# Mutations in a minibinder against a Bacillus YhdB-like protein

The target was a YhdB-like protein from Bacillus, or possibly one domain of it.

Target sequence: MIDNIEEKKNAFFAFLVEKVLFECYLRETTCLEEKAVYEKFIALYDKELQRLNYELAIASLKEERVNL

Starting minibinder sequence: MIEKLKKAAQARVDAIGDKISDSDYEELQDIVEEMKEADSLEEVLEYHADIISVLRRIVFHGDKNDPKNKLTPEDVLDSSKIVVKVLNQ

Predicted starting complex, target first:
């Protein structure tokens, strides 16, 4: 399960970039229906980013144990 | 990295093709074909952003008369996971 921490960091930054794009679209739109769709995108990406952040923390702790 | 990003874009578009109209697929495939001509990381990343712009339009404005138009925000995230999978090979 300890895949390369770099691979998880790459995933985190890739999803973060896409979330930022949806945040930009949310900020620019004046259409309430579009706002609702972008908020769904952002919430979905935030959930995935939170999960990856937890996995990265766990992987970092396991790496420290191995290096002891 | 440039070539992996081009491969990833194609894999992403292929993964969602059965959930979008033929005309939407052609629009995405046109971006992938233009990306093949790009020689810099900046250009390739800009094409990836163009793909995202199209995907958000499909989710909001997709052809509602096409019963195969089923693309959801979850599908877009799942397709982003495919991009990451290709990049990590």
């Amino acid at each position: 399960m300890i895949d390369n921490i770099e691979e998880k960091k790459n995933a985190f930054f890739a999803f973060l970039v896409e979330k930022v794009l949806f945040e930009c679209y949310l900020r620019e739109t004046t259409c309430l229906e579009e706002k609702a769709v972008y908020e769904k995108f952002i919430a979905l990406y935030d959930k995935e980013l939170q999960r990856l952040n937890y996995e990265l923390a766990i992987a970092s702790l396991k790496e420290e144990r191995v290096n002891l | 990295m440039i070539e992996k990003l081009k491969k990833a874009a194609q894999a992403r578009v292929d993964a969602i093709g059965d959930k979008i109209s033929d005309s939407d697929y052609e629009e995405l495939q046109d971006i992938v074909e233009e990306m093949k001509e790009a020689d810099s990381l900046e250009e390739v990343l800009e094409y990836h952003a163009d793909i995202i712009s199209v995907l958000r339009r499909i989710v909001f404005h997709g052809d509602k008369n096409d019963p195969k138009n089923k693309l959801t925000p979850e599908d877009v995230l799942d397709s982003s996971k495919i991009v990451v999978k290709v990049l990590n090979q």

Every structure and outcome below reflects a computed view of the interface, not a laboratory measurement.

## Lys81Glu

Lys81, on binder helix 4, lay against target Phe15 and formed a salt bridge with target Glu48, close to the like charge of Arg51. The Lys81Glu variant was predicted to be less able to bind the target and was set aside. Glutamate kept the Phe15 contact but faced Glu48 with another negative charge, probably turning attraction into repulsion.

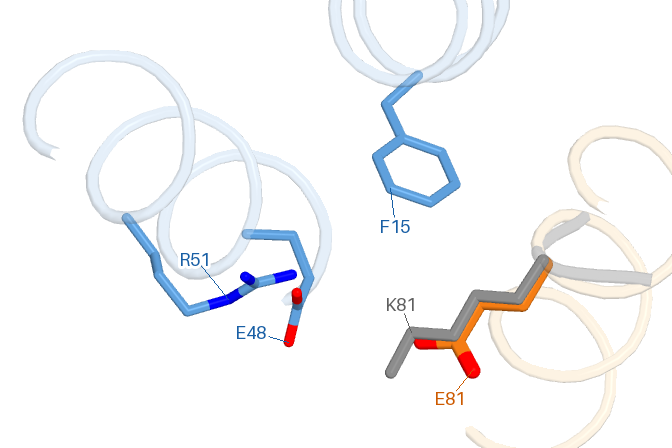
Lys81Glu, with the old side chain in gray, the new one in orange, and target Phe15, Glu48 and Arg51 in blue. Dashes in these pictures mark polar contacts in a single prediction; the text follows the consensus of the predictions, so the two can differ.

## Arg56Ala

Arg56, on binder helix 3, rested on target Tyr25 and Tyr38 and hydrogen-bonded to the latter. With Arg56Ala, the binder was expected to hold the target less firmly. Alanine only grazed target Phe22, Tyr38 and Phe41, which suggested that a methyl group was too short to cover this aromatic patch.

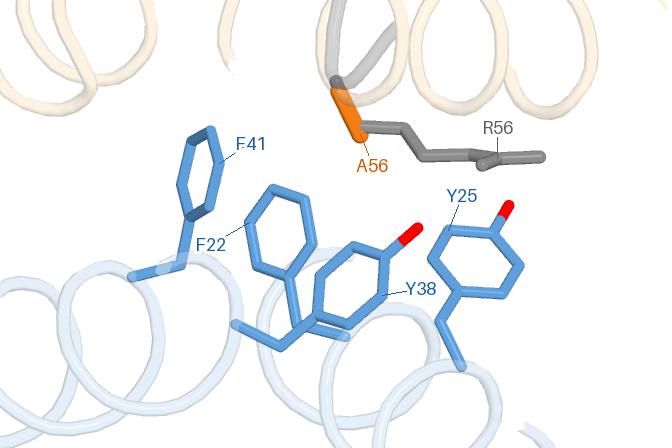
Arg56Ala beside target Phe22, Tyr25, Tyr38 and Phe41.

## Val44Ala

Val44, on binder helix 3, had no lasting contact with the target. The computed interface for Val44Ala was better than that of the parent sequence, the best design up to that point, and the mutation was carried forward. Alanine made no steady contact either, so the contacts did not explain the gain.

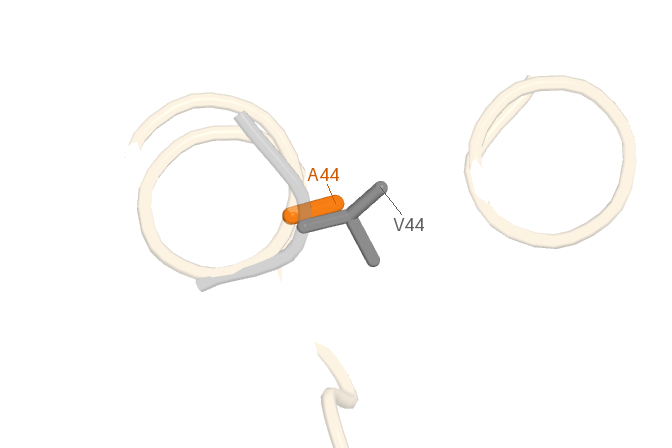
Val44Ala, with no target residue near enough to be drawn.

## Asn88Leu

Asn88, near the end of binder helix 4, touched target Glu7 and hydrogen-bonded to target Asn10. The Asn88Leu variant was predicted to bind less well than its parent. Leucine still touched Glu7, but its side chain could not supply the hydrogen bond, a plausible cause of the decline. Binder Lys81 also lost its salt bridge, although binder His48 and Ala49 gained contacts with target Glu18 and Leu21, respectively.

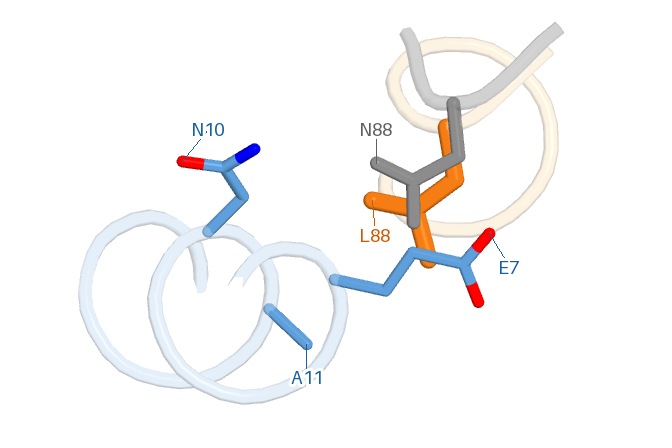
Asn88Leu beside target Glu7, Asn10 and Ala11.

## Arg12Glu

Arg12 reached from binder helix 1 to form a salt bridge with target Glu18. With Arg12Glu, the modelled binder held the target far less firmly. The mutation put two carboxylates close together, and the resulting repulsion probably compounded the loss of the bridge. The contacts from binder His48 and Ala49 appeared again but did not compensate.

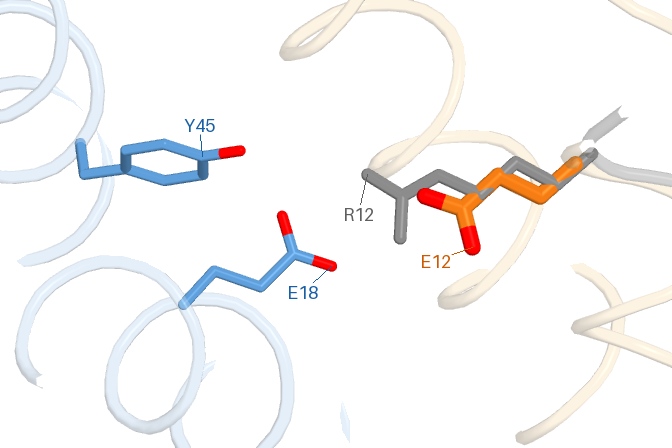
Arg12Glu with target Glu18 and Tyr45.

## Asn88Ser

Asn88Ser put a smaller polar residue in place of the binder asparagine that met target Glu7 and Asn10. The predicted interface was worse than that of the parent sequence. Serine kept the Glu7 contact but missed the hydrogen bond to Asn10, while binder His48 and Ala49 again engaged the target. Polarity alone seemed insufficient without the reach of the amide.

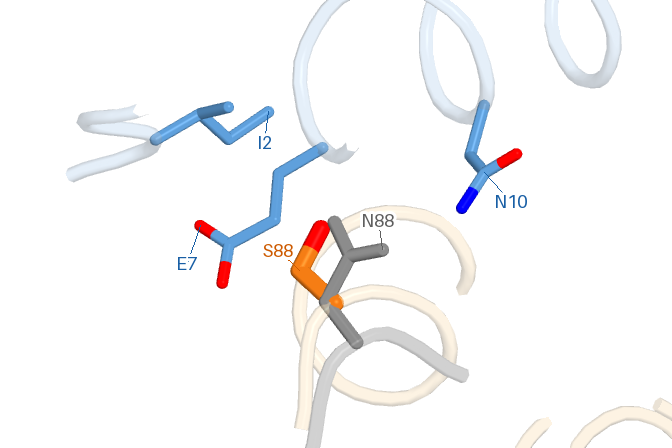
Asn88Ser with target Ile2, Glu7 and Asn10.

## Arg56Trp

Arg56Trp replaced the binder arginine lying across target Tyr25 and Tyr38 with a large aromatic residue. This variant was predicted to leave the binder much less able to bind. It could not be placed reliably on the target, so its contacts were unknown. A rigid indole may have been unable to follow the path of the flexible arginine or reproduce its hydrogen bond.

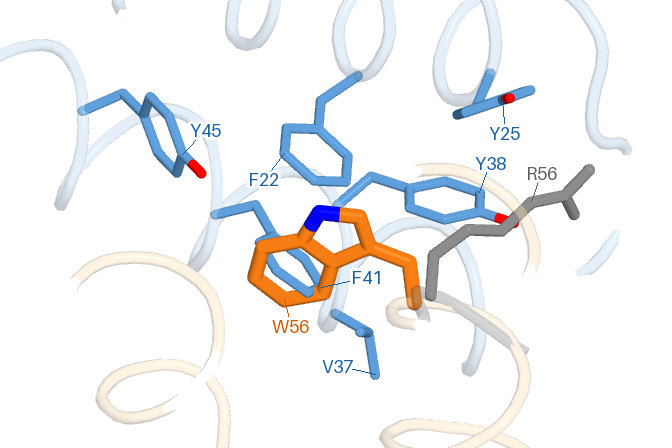
Arg56Trp laid onto the parent's pose, with target Phe22, Tyr25, Val37, Tyr38, Phe41 and Tyr45.

## Glu74Trp

In the parent sequence, Glu74 on binder helix 4 formed a salt bridge with target Lys40 and leaned on target Leu44. With Glu74Trp, the binder's predicted hold on the target was far weaker. No dependable arrangement of the complex emerged. Lost charge pairing, added bulk or both could have been responsible.

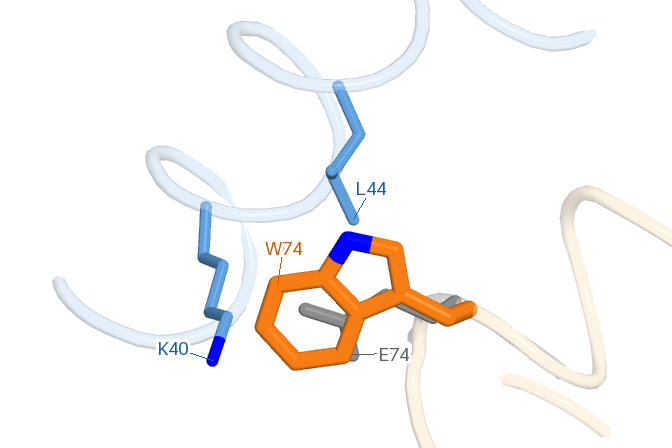
Glu74Trp laid onto the parent's pose, with target Lys40 and Leu44.

## Arg12Phe

Arg12Phe substituted a neutral ring for the binder arginine paired with target Glu18. The computed interface was far poorer than the parent's, and the binder's position was uncertain. Because phenylalanine brought no negative charge, the result suggested that losing the arginine was costly even without repulsion.

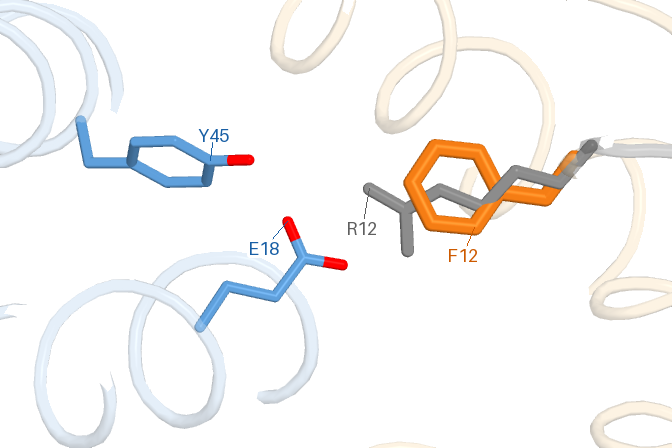
Arg12Phe with target Glu18 and Tyr45.

## Ile52Thr

Ile52, on binder helix 3, nestled against target Glu18, Leu21 and Phe22. The Ile52Thr variant was expected to be far less able to bind. Threonine touched the same residues and added a hydrogen bond to Glu18. Among other rearrangements, binder Ser80 left target Phe15 and switched its hydrogen bond from Glu18 to Tyr45, and binder Leu77 lost touch with target Leu44. The new polar bond apparently could not repay the smaller nonpolar surface and the disturbance nearby.

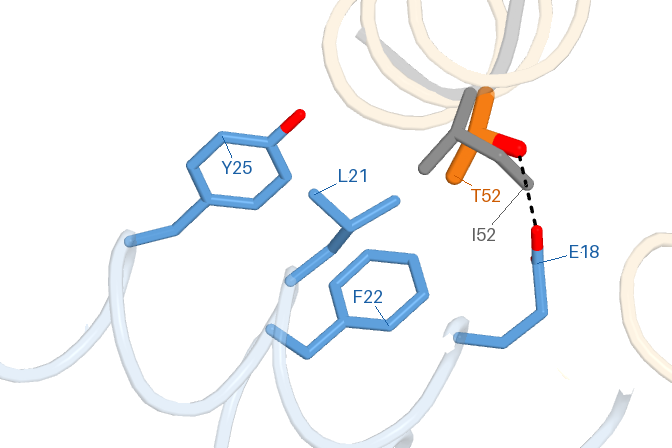
Ile52Thr beside target Glu18, Leu21, Phe22 and Tyr25.

## Arg12Val

Arg12Val placed a short, branched side chain where the binder had bridged to target Glu18. With this mutation, the binder was predicted to hold the target much less firmly. The model gave no trustworthy placement. Acidic, aromatic and aliphatic replacements had now all fared badly, pointing to a need for the arginine's positive charge and reach.

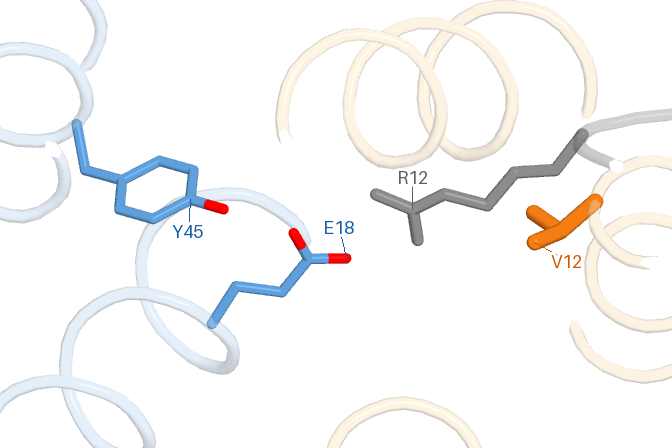
Arg12Val with target Glu18 and Tyr45.

## Ile52Asn

Ile52Asn introduced an amide where the binder's isoleucine met target Glu18, Leu21 and Phe22. The modelled interface was far worse than that of the parent sequence, with no reliable binding geometry. Together with the threonine variant, this suggested that Leu21 and Phe22 needed a hydrophobic partner.

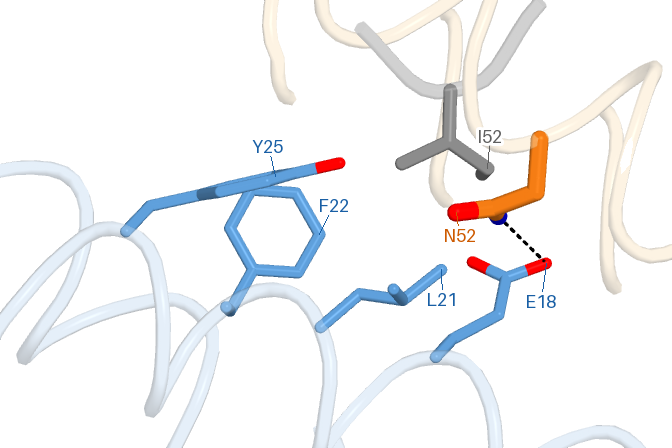
Ile52Asn with target Glu18, Leu21, Phe22 and Tyr25.

## Ser80Ile

Ser80, on binder helix 4, touched target Phe15 and hydrogen-bonded to target Glu18. The Ser80Ile variant was predicted to bind far less well. The binder shifted, bringing isoleucine against target Phe22, Phe41, Leu44 and Tyr45. Fresh contacts formed elsewhere, but binder Val59, Phe60 and Pro73 parted from target Phe41, Glu33 and Lys40, respectively. The original arrangement probably could not accommodate a larger, nonpolar residue here.

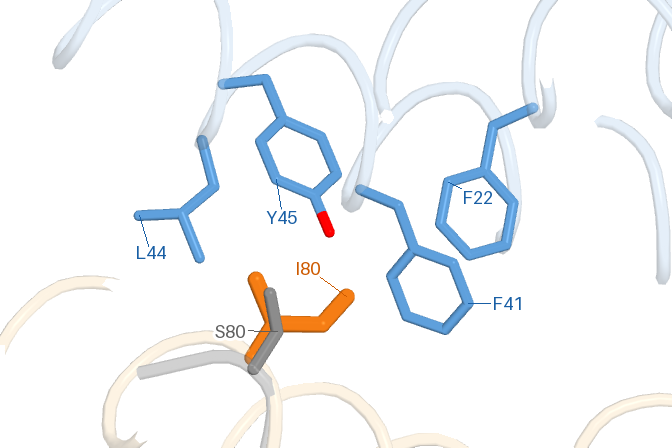
Ser80Ile, with the parent binder laid onto the new pose beside target Phe22, Phe41, Leu44 and Tyr45.

## Ser53Asp

Ser53, on binder helix 3, only brushed target Tyr25. With Ser53Asp, the binder was expected to hold the target more firmly, and the mutation joined Val44Ala in the parent sequence. Asp53 made a backbone hydrogen bond to Tyr25. Binder His48 and Ala49 gained their contacts with target Glu18 and Leu21, while binder Phe60 lost target Glu33.

A backbone bond suggested improved seating of the helix more than a direct role for the carboxylate. The His48 and Ala49 contacts had also appeared in poorer variants, so they did not guarantee a gain.

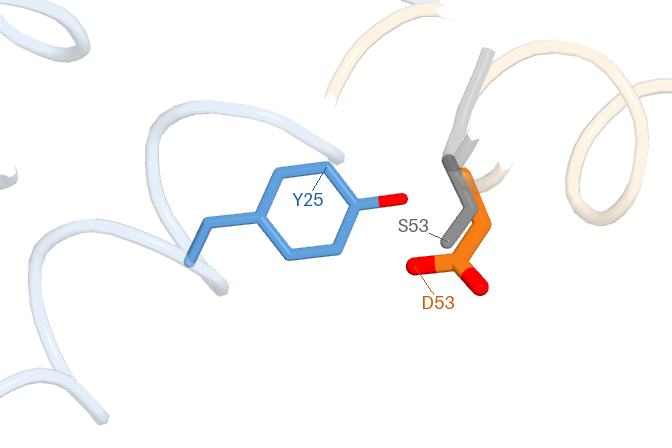
Ser53Asp beside target Tyr25.

## Leu77Arg

Leu77, on binder helix 4, sat among target Phe15, Leu44, Tyr45 and Glu48. The predicted interface for Leu77Arg was about equal to the parent's, and leucine was retained. Arginine gave up Phe15, kept the other contacts and formed a salt bridge with Glu48, while binder Arg56 picked up target Phe22. The gains may have roughly balanced the lost hydrophobic contact.

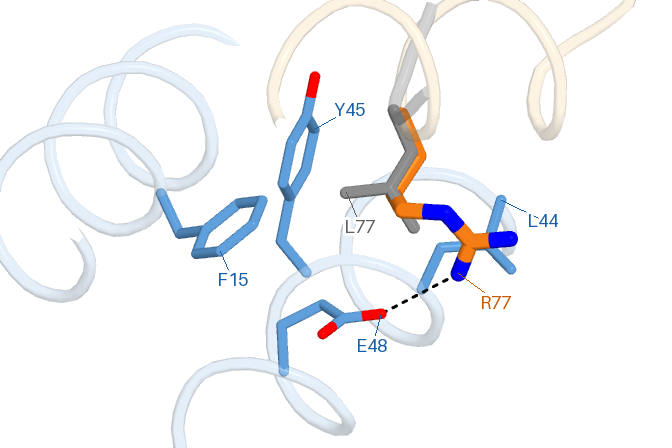
Leu77Arg among target Phe15, Leu44, Tyr45 and Glu48.

## Phe60Val

Phe60, on binder helix 3, lay against target Glu34, Val37 and Tyr38. The Phe60Val variant was predicted to be better able to bind the target and became the parent sequence. Valine touched the same residues. The smaller side chain may have fitted more comfortably, but the contacts alone did not account for the improvement.

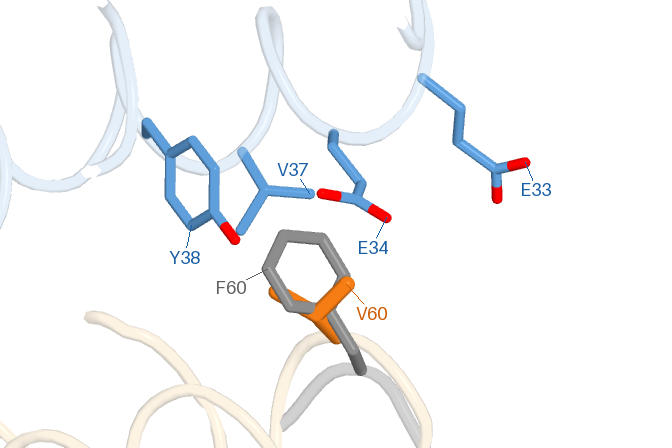
Phe60Val with target Glu33, Glu34, Val37 and Tyr38.

## The resulting design

The best design combined Val44Ala, Ser53Asp and Phe60Val. Its interface was modelled with confidence, and it was predicted to bind far better than the starting minibinder.

Final sequence: MIEKLKKAAQARVDAIGDKISDSDYEELQDIVEEMKEADSLEEALEYHADIIDVLRRIVVHGDKNDPKNKLTPEDVLDSSKIVVKVLNQ

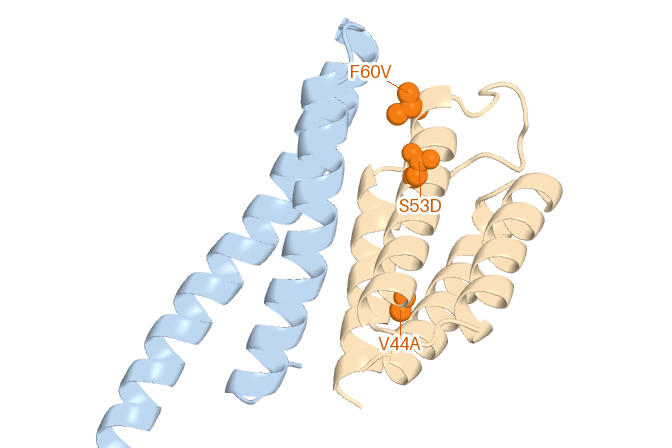
The whole final complex, with the target in pale blue, the binder in pale orange, and the side chains changed by Val44Ala, Ser53Asp and Phe60Val as orange spheres.

## What the target asked of a binder

The predictions favored a hydrophobic core carried by binder helices 3 and 4. Ile52 covered target Leu21 and Phe22, and Leu77 met target Phe15, Leu44 and Tyr45, although arginine was tolerated there. Binder Val59, Pro73 and Val76 on target Phe41, and binder Val84 on target Ala11 and Phe15, extended this surface but were never varied. Valine was preferred to phenylalanine at binder position 60, aspartate to serine at 53, and alanine to valine at the noncontacting position 44.

Around this core, the predictions favored matched polar partners: binder Arg12 for target Glu18, binder Lys81 for target Glu48, and binder Glu74 for target Lys40. They also favored a long arginine at binder position 56 across target Tyr25 and Tyr38, a small serine at 80 beside target Glu18, and an asparagine at 88 that reached target Asn10.

On the binder, the changes to avoid were removal of Arg12, charge reversal at 81, polar residues at 52, bulky hydrophobic replacements at 56, 74 or 80, and side chains that gave up the hydrogen bonds at 56 or 88. New contacts alone were a poor guide, since several variants gained them and were still predicted to bind worse.